Engineer: The target is an ACB domain-containing protein from Spiruromorpha, possibly a single domain of it: MNFDIAAEEMRRLDGEPNENEKLQLYGLYKQAIHGDIPSIEDYPKPSDNNQWNLRKYNAWIRNKGKDRQQCEEEYVQIAEEMIKKYGRKIIRCKWNSEVWTVDY

The starting nanobody, numbered sequentially along its chain, is: QVQLVESGGGLVQAGGSLRLSCAASGRIFGHFEMGWFRQAPGKEREIVGAIRLYSGNTYYADSVRGRVTISRDYAQNTVYLQMNSLKPEDTAVYYCAAPGPFGSLLDSGLDDIEYWGQGTQVTVSS

The predicted pose of the binder on its target:
Amino acid sequence: MNFDIAAEEMRRLDGEPNENEKLQLYGLYKQAIHGDIPSIEDYPKPSDNNQWNLRKYNAWIRNKGKDRQQCEEEYVQIAEEMIKKYGRKIIRCKWNSEVWTVDY
Amino acid sequence: QVQLVESGGGLVQAGGSLRLSCAASGRIFGHFEMGWFRQAPGKEREIVGAIRLYSGNTYYADSVRGRVTISRDYAQNTVYLQMNSLKPEDTAVYYCAAPGPFGSLLDSGLDDIEYWGQGTQVTVSS
């Protein structure tokens, strides 16, 4: 399973990962795609009133310095664990086709 | 690190047509879903439609169904919104969007959508 497929599979889980699992995947995802988090001038820190976005911001910071290949490999490993733990969802599609678990 | 850039907005007469473009840069093109939202003055941002980039499957909001088409160009990393039979009610800033790792554009609240363009103004005169 490559990183792009793993990211799509995380959108199709039959259960909802807990906050720590979500943040771990989020930080790796952002680091893999963008590299290090930009400076505060270019990417302002969310306010303390917005706790979820602040946790996402900090999750990206925790992965600072990791290269793309490392992040992708770690993401895929966690994604495989998420699929085993939560299973894949069959979705009645809002799109103009039916079931989309194989629609990539 | 520019991610999504919209273009093609402008002033058009009612009944006219416009094509909006969204150029994706960097790794963001590895996303399998992109879409269009709009925000009229004094209103909340609302979905216009979305496309699954690999399959070509599309969604359109009821307010625009039959009048818009979303398409893709993999060679240019670009998604298009073709709008026909434009009405004054279509006047808004139009935004390109892509989801984060945990949701579809169709199922996410606005605060959960990870990537937004800067927006392009569409004005439909009567």

All structures and binding outcomes here are computed predictions, not measurements.

Would R52N with L106W be expected to raise or lower binding, relative to the starting design?

Analyst: Lower it sharply, most likely. In the parent sequence, R52 in CDR2 forms a salt bridge with target E8 and lies against target W95 and W100, while L106 in CDR3 also meets W95. The mutant has no reliable predicted placement. Losing the charge or adding bulk could each be responsible.

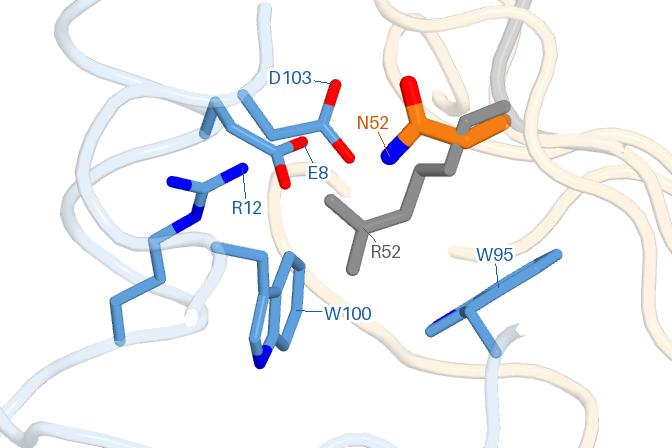
R52N laid onto the earlier pose near target E8, R12, W95 and W100, with the old side chain gray, the new one orange and target residues blue. Dashes in these pictures mark polar contacts in a single prediction; the text goes by what most predictions agree on, which may be fewer bonds.

Engineer: Does E33D make the binder stickier?

Analyst: No, it is predicted to be much less sticky. E33 in CDR1 rests against target W95. Aspartate keeps the charge with a shorter reach, but with no dependable pose for the mutant, the cause is unclear.

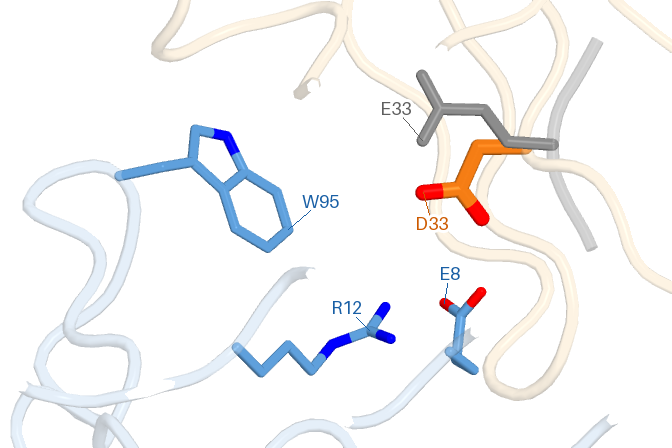
E33D near target E8, R12 and W95.

Engineer: What does F32L do to affinity?

Analyst: It lowers the predicted affinity. F32 in CDR1 nestles among target D4, I5, E8 and Y104, whereas leucine only grazes E8, R11 and Y29. Binder Y54 also loses its contact with target Y104. The broad ring probably fills this space better.

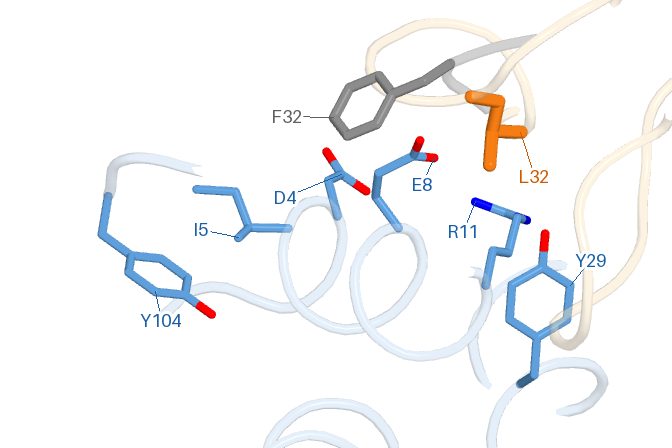
F32L among target D4, I5, E8, R11, Y29 and Y104.

Engineer: Is the binder worse after E33D and L53S together?

Analyst: No, it is predicted to bind better, and this becomes the parent sequence. The pose shifts, and D33 trades the contact with target W95 for a salt bridge to target R11. In CDR2, L53 had no consistent partner, and S53 only brushes target V102. Binder H31 gains a hydrogen bond to target D4, and binder R52 no longer sits beside the like-charged target R12. Since E33D alone fares badly, serine may permit an arrangement in which the aspartate is useful.

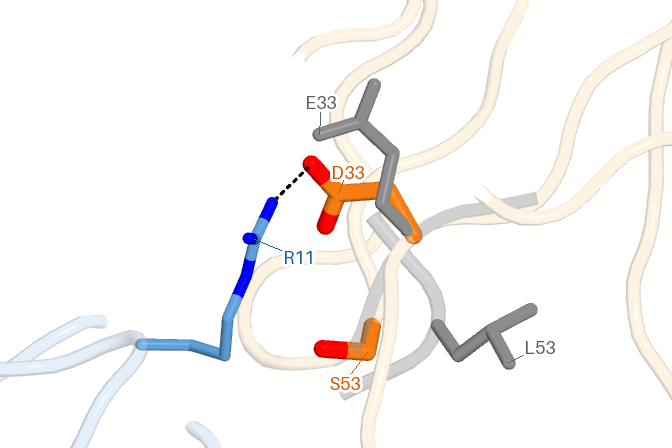
E33D and L53S near target R11, with the old binder laid onto the new pose.

Engineer: What verdict would you give G103L?

Analyst: Very unfavourable, by the prediction. The backbone of G103 in CDR3 hydrogen-bonds to target R11, and the mutant finds no convincing pose. Glycine allows close approach and unusual backbone angles, either of which leucine might prevent.

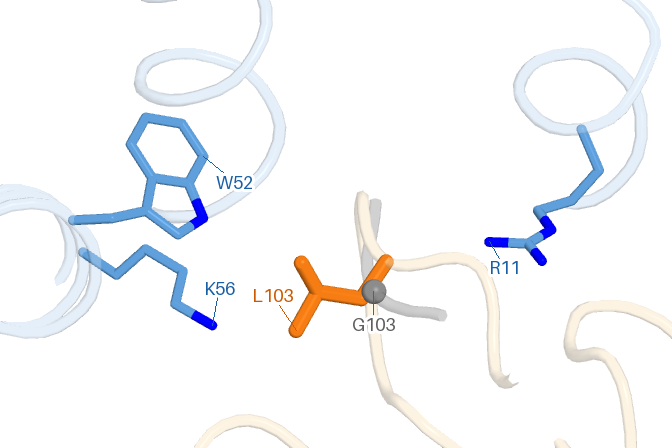
G103L laid onto the earlier pose near target R11, W52 and K56.

Engineer: Is the I28T mutant stronger or weaker than the parent sequence?

Analyst: Far weaker in the model, with no trustworthy placement. I28 in CDR1 only skims target Y29 and I33, so its contacts hardly explain this. Its hydrophobic side chain may support the loop itself.

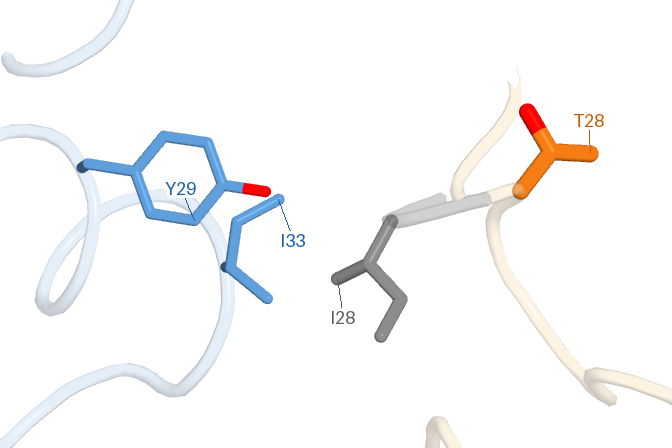
I28T laid onto the earlier pose near target Y29 and I33.

Engineer: Would E114K be expected to raise or lower binding?

Analyst: Lower it greatly, most likely. E114 in CDR3 packs against and hydrogen-bonds to target Y26, and forms salt bridges with target K30 and K56. The mutant's pose is unresolved, but a positive charge between those lysines would presumably be repelled.

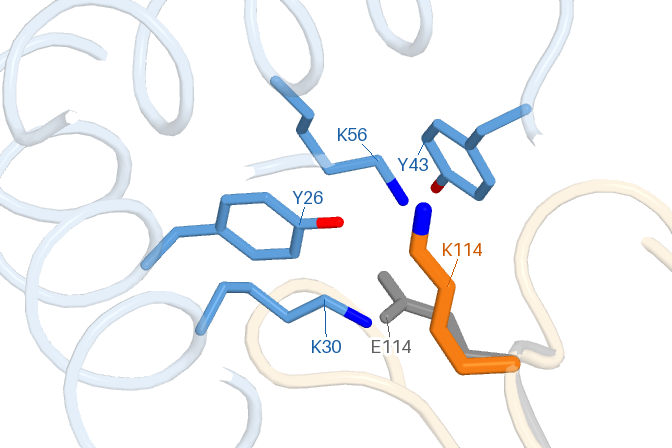
E114K laid onto the earlier pose near target Y26, K30 and K56.

Engineer: Do G30R and G109P make the binder stickier?

Analyst: Yes, stickier according to the prediction, and both join the parent sequence. The contacts reveal little: position 30 in CDR1 just brushes target E8 before and after, and position 109 in CDR3 has no lasting contact either way. Arginine may add attraction to that glutamate, and proline may stiffen the loop, but their effects cannot be separated.

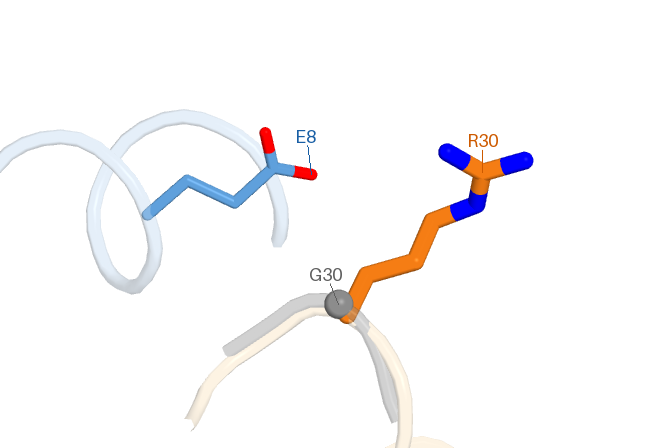
G30R beside target E8.

Engineer: What do R30N and D111G do to affinity?

Analyst: They lower it steeply in the prediction, leaving no credible pose. Asparagine removes the positive charge near target E8, and glycine removes the CDR3 side chain that hydrogen-bonds to target N50. Either loss could matter.

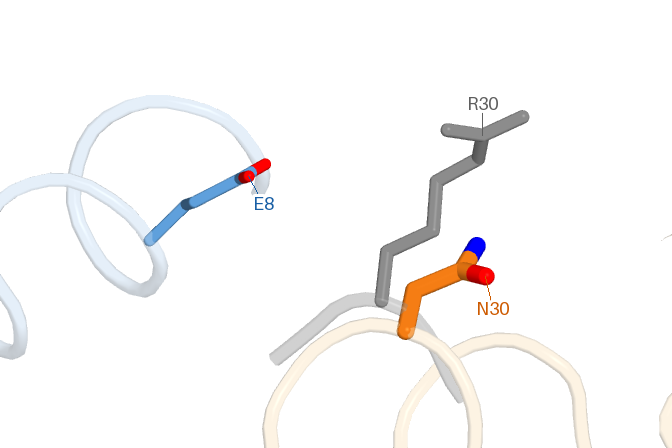
R30N beside target E8.

Engineer: Is the binder worse after Y54T and D112G?

Analyst: No, it is expected to bind about the same, so the parent sequence stays. Y54 in CDR2 leans on target R12, and threonine meets both R11 and R12. In CDR3, G112 gives up the aspartate's hydrogen bond to target N53, but the backbone of binder D111 picks one up. Gains and losses may cancel.

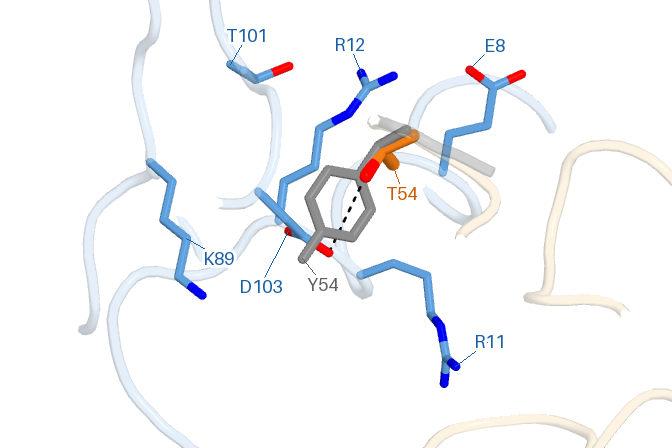
Y54T near target E8, R11, R12 and D103.

Engineer: What is your verdict on Y54N with D112K?

Analyst: Strongly unfavourable; predicted binding drops. N54 makes only glancing contact with target R12 and Y104, and K112 loses the bond to target N53 without finding another partner. As threonine and glycine are tolerated together, the trouble may lie in asparagine's poorer packing or in a positive charge near target K56.

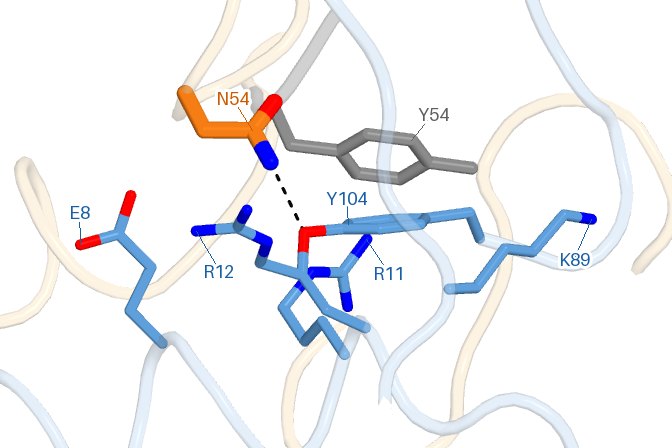
Y54N near target E8, R11, R12 and Y104.

Engineer: Is the mutant with R27W and I28R stronger or weaker?

Analyst: Much weaker, as modelled. R27 in CDR1 lies along target F3 and I33 and forms salt bridges with target D4 and E72. Tryptophan holds none of these contacts, and the pose moves. R28 now pairs with target D4, but relocating the charge apparently does not compensate.

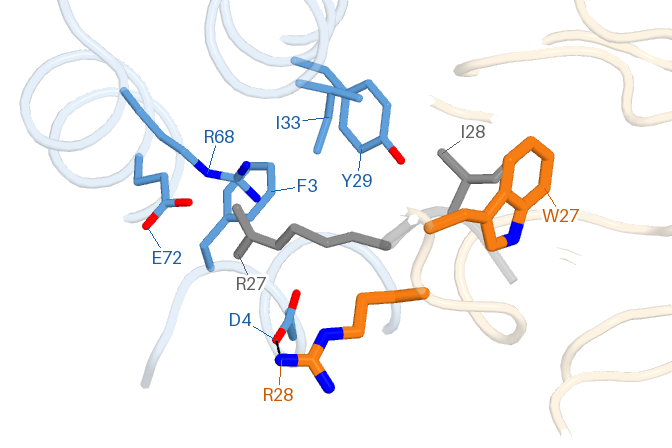
R27W and I28R near target F3, D4, Y29, I33 and E72.

Engineer: Would Y54P with E114Y be expected to raise or lower binding?

Analyst: Lower it a great deal, most likely, and no clear pose emerges. Tyrosine at 114 cannot form the salt bridges to target K30 and K56. Proline at 54 removes the ring beside target R12 and may distort CDR2, so neither replacement takes sole blame.

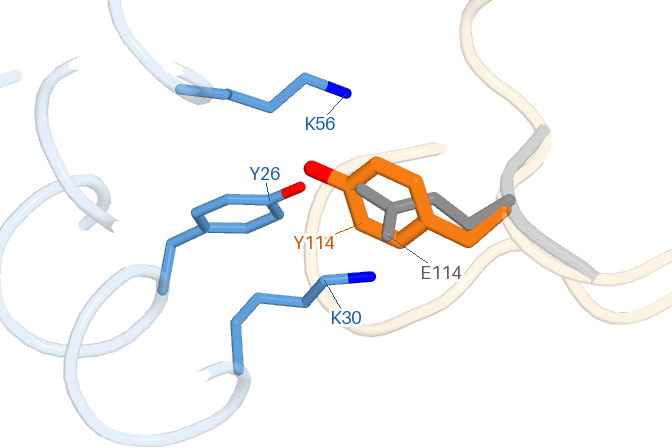
E114Y laid onto the earlier pose near target Y26, K30 and K56.

Engineer: Do S53L and P109D make the binder stickier?

Analyst: No, less sticky in the prediction. S53 lightly touches target R11, while neither L53 nor D109 keeps a steady contact. Other contacts rearrange, and binder D112 loses its bond to target N53. This fits a preference for serine at 53, though losing the proline could also explain it.

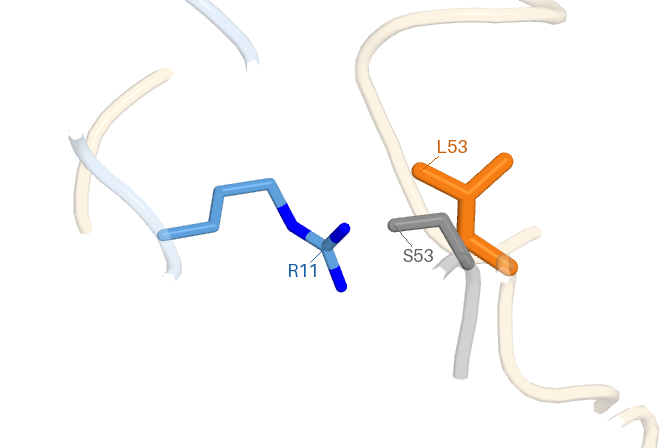
S53L beside target R11.

Engineer: What does F102L do to affinity?

Analyst: It lowers the computed affinity. F102 in CDR3 sits against target M10, K22 and L25. Leucine keeps K22 but moves toward Y26 and K56, and in the shifted pose binder E114 loses its hold on target Y26. The larger ring probably seats the loop on this hydrophobic patch.

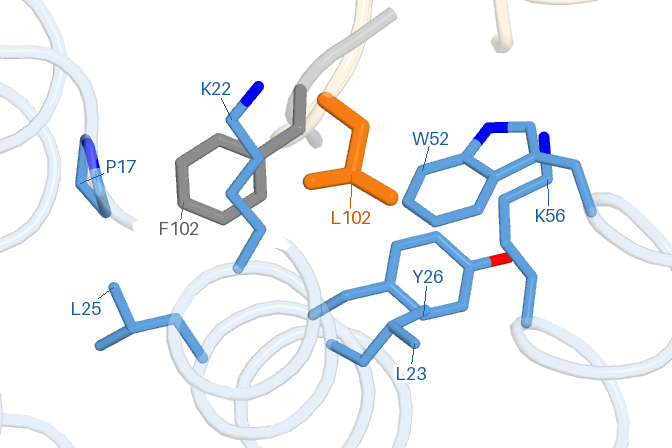
F102L among target P17, K22, L25, Y26 and K56.

Engineer: Is the binder worse after S53K and Y115L?

Analyst: Yes, it is predicted to bind far worse, and in a different pose. Y115 in CDR3 both packs against and hydrogen-bonds to target H34, whereas leucine has neither ring nor hydroxyl and ends up grazing target R11. K53 bonds to the backbone of that arginine, but also brings a like charge near it. Either replacement may unsettle the pose.

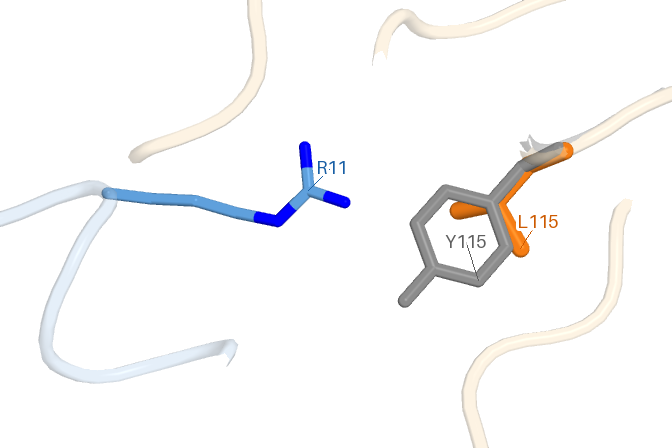
Y115L near target R11, with the old binder laid onto the new pose.

Engineer: What verdict would you give R30A with F102M?

Analyst: Very unfavourable; predicted binding falls a long way. A30 still skims target E8, but without a charge. M102 retains target K22 and loses M10 and L25, much as leucine does. That suggests hydrophobicity alone is insufficient at 102, though the missing arginine may contribute.

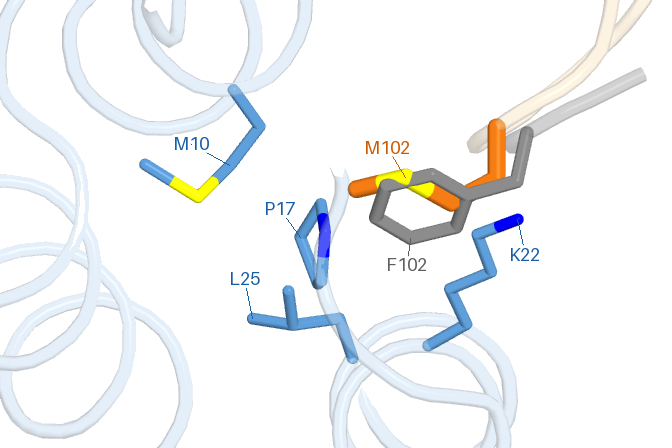
F102M among target M10, P17, K22 and L25.

Engineer: Is the mutant with R30M and S53K stronger or weaker?

Analyst: Predicted to be far weaker. M30 loses touch with target E8, and K53 only brushes target D4. As the pose shifts, binder R27 loses target F3, D4 and E72, and binder R52 again approaches the like-charged target R12. The damage seems to spread well beyond the replaced residues.

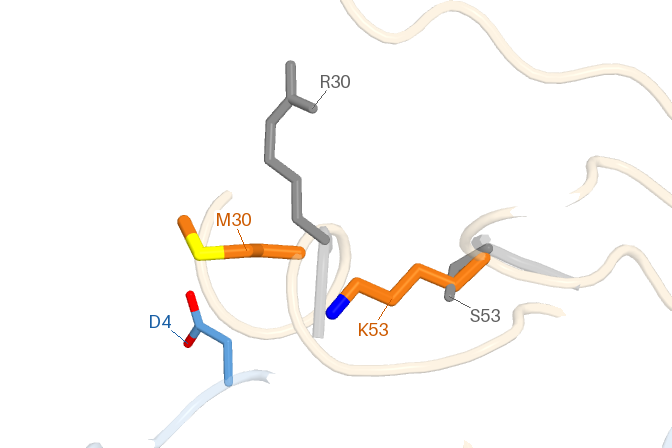
S53K and R30M near target D4, with the old binder laid onto the new pose.

Engineer: Would D112E be expected to raise or lower binding?

Analyst: Raise it, most likely, so it is kept. The longer side chain exchanges the hydrogen bond to target N53 for packing against target W52, while the backbone of binder D111 bonds to N53 instead. That backbone bond also appears in the Y54T and D112G mutant without a net gain, so reaching the tryptophan is the likelier benefit.

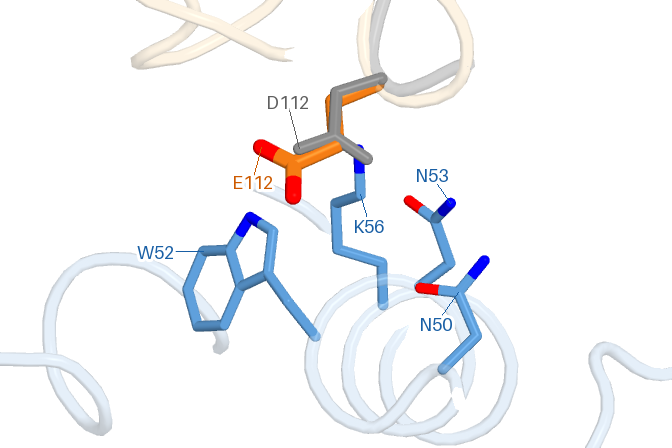
D112E near target N50, W52, N53 and K56.

Engineer: Which design is best overall?

Analyst: The one carrying G30R, E33D, L53S, G109P and D112E, which is predicted to bind far better than the start, with a confidently modelled interface: QVQLVESGGGLVQAGGSLRLSCAASGRIFRHFDMGWFRQAPGKEREIVGAIRSYSGNTYYADSVRGRVTISRDYAQNTVYLQMNSLKPEDTAVYYCAAPGPFGSLLDSPLDEIEYWGQGTQVTVSS

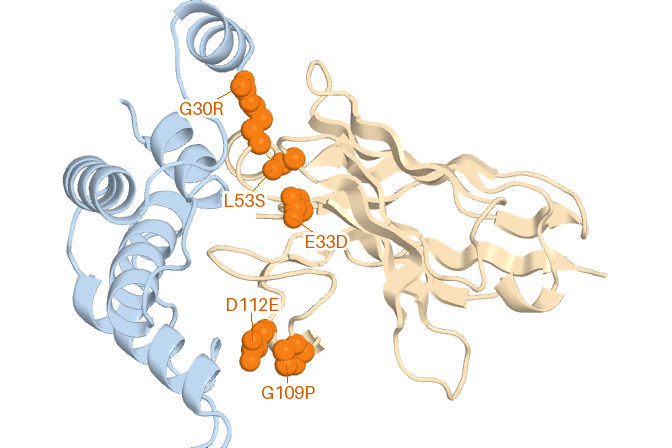
The final complex, with the target pale blue, the binder pale orange and side chains that differ from the start as orange spheres.

Engineer: What does this target want from a binder?

Analyst: The predictions favor matched charges around aromatic packing. In CDR1, they favor arginine at 27 for target D4 and E72, and arginine at 30, which forms a salt bridge with target E8 in the final model. Binder H31 and F32 meet target Y29, with I28 perhaps supporting the loop. In CDR2, serine at 53, favored together with aspartate at 33, ends up hydrogen-bonded to target R11.

In CDR3, they favor P101 against target Y26 and Y29, phenylalanine at 102 for the patch around target M10 and L25, and glycine at 103. Acidic side chains suit the stretch that follows: D111 for target N50, E112 for target W52, and E114 for target Y26, K30 and K56. Tyrosine at 115 serves target H34.

They disfavor leucine in place of the phenylalanines at 32 and 102, bulk at 103, a polar threonine at 28 and a positive charge at 114. Lysine at 53 or 112 and the loss of either CDR1 arginine also look risky, although those appear only alongside other replacements.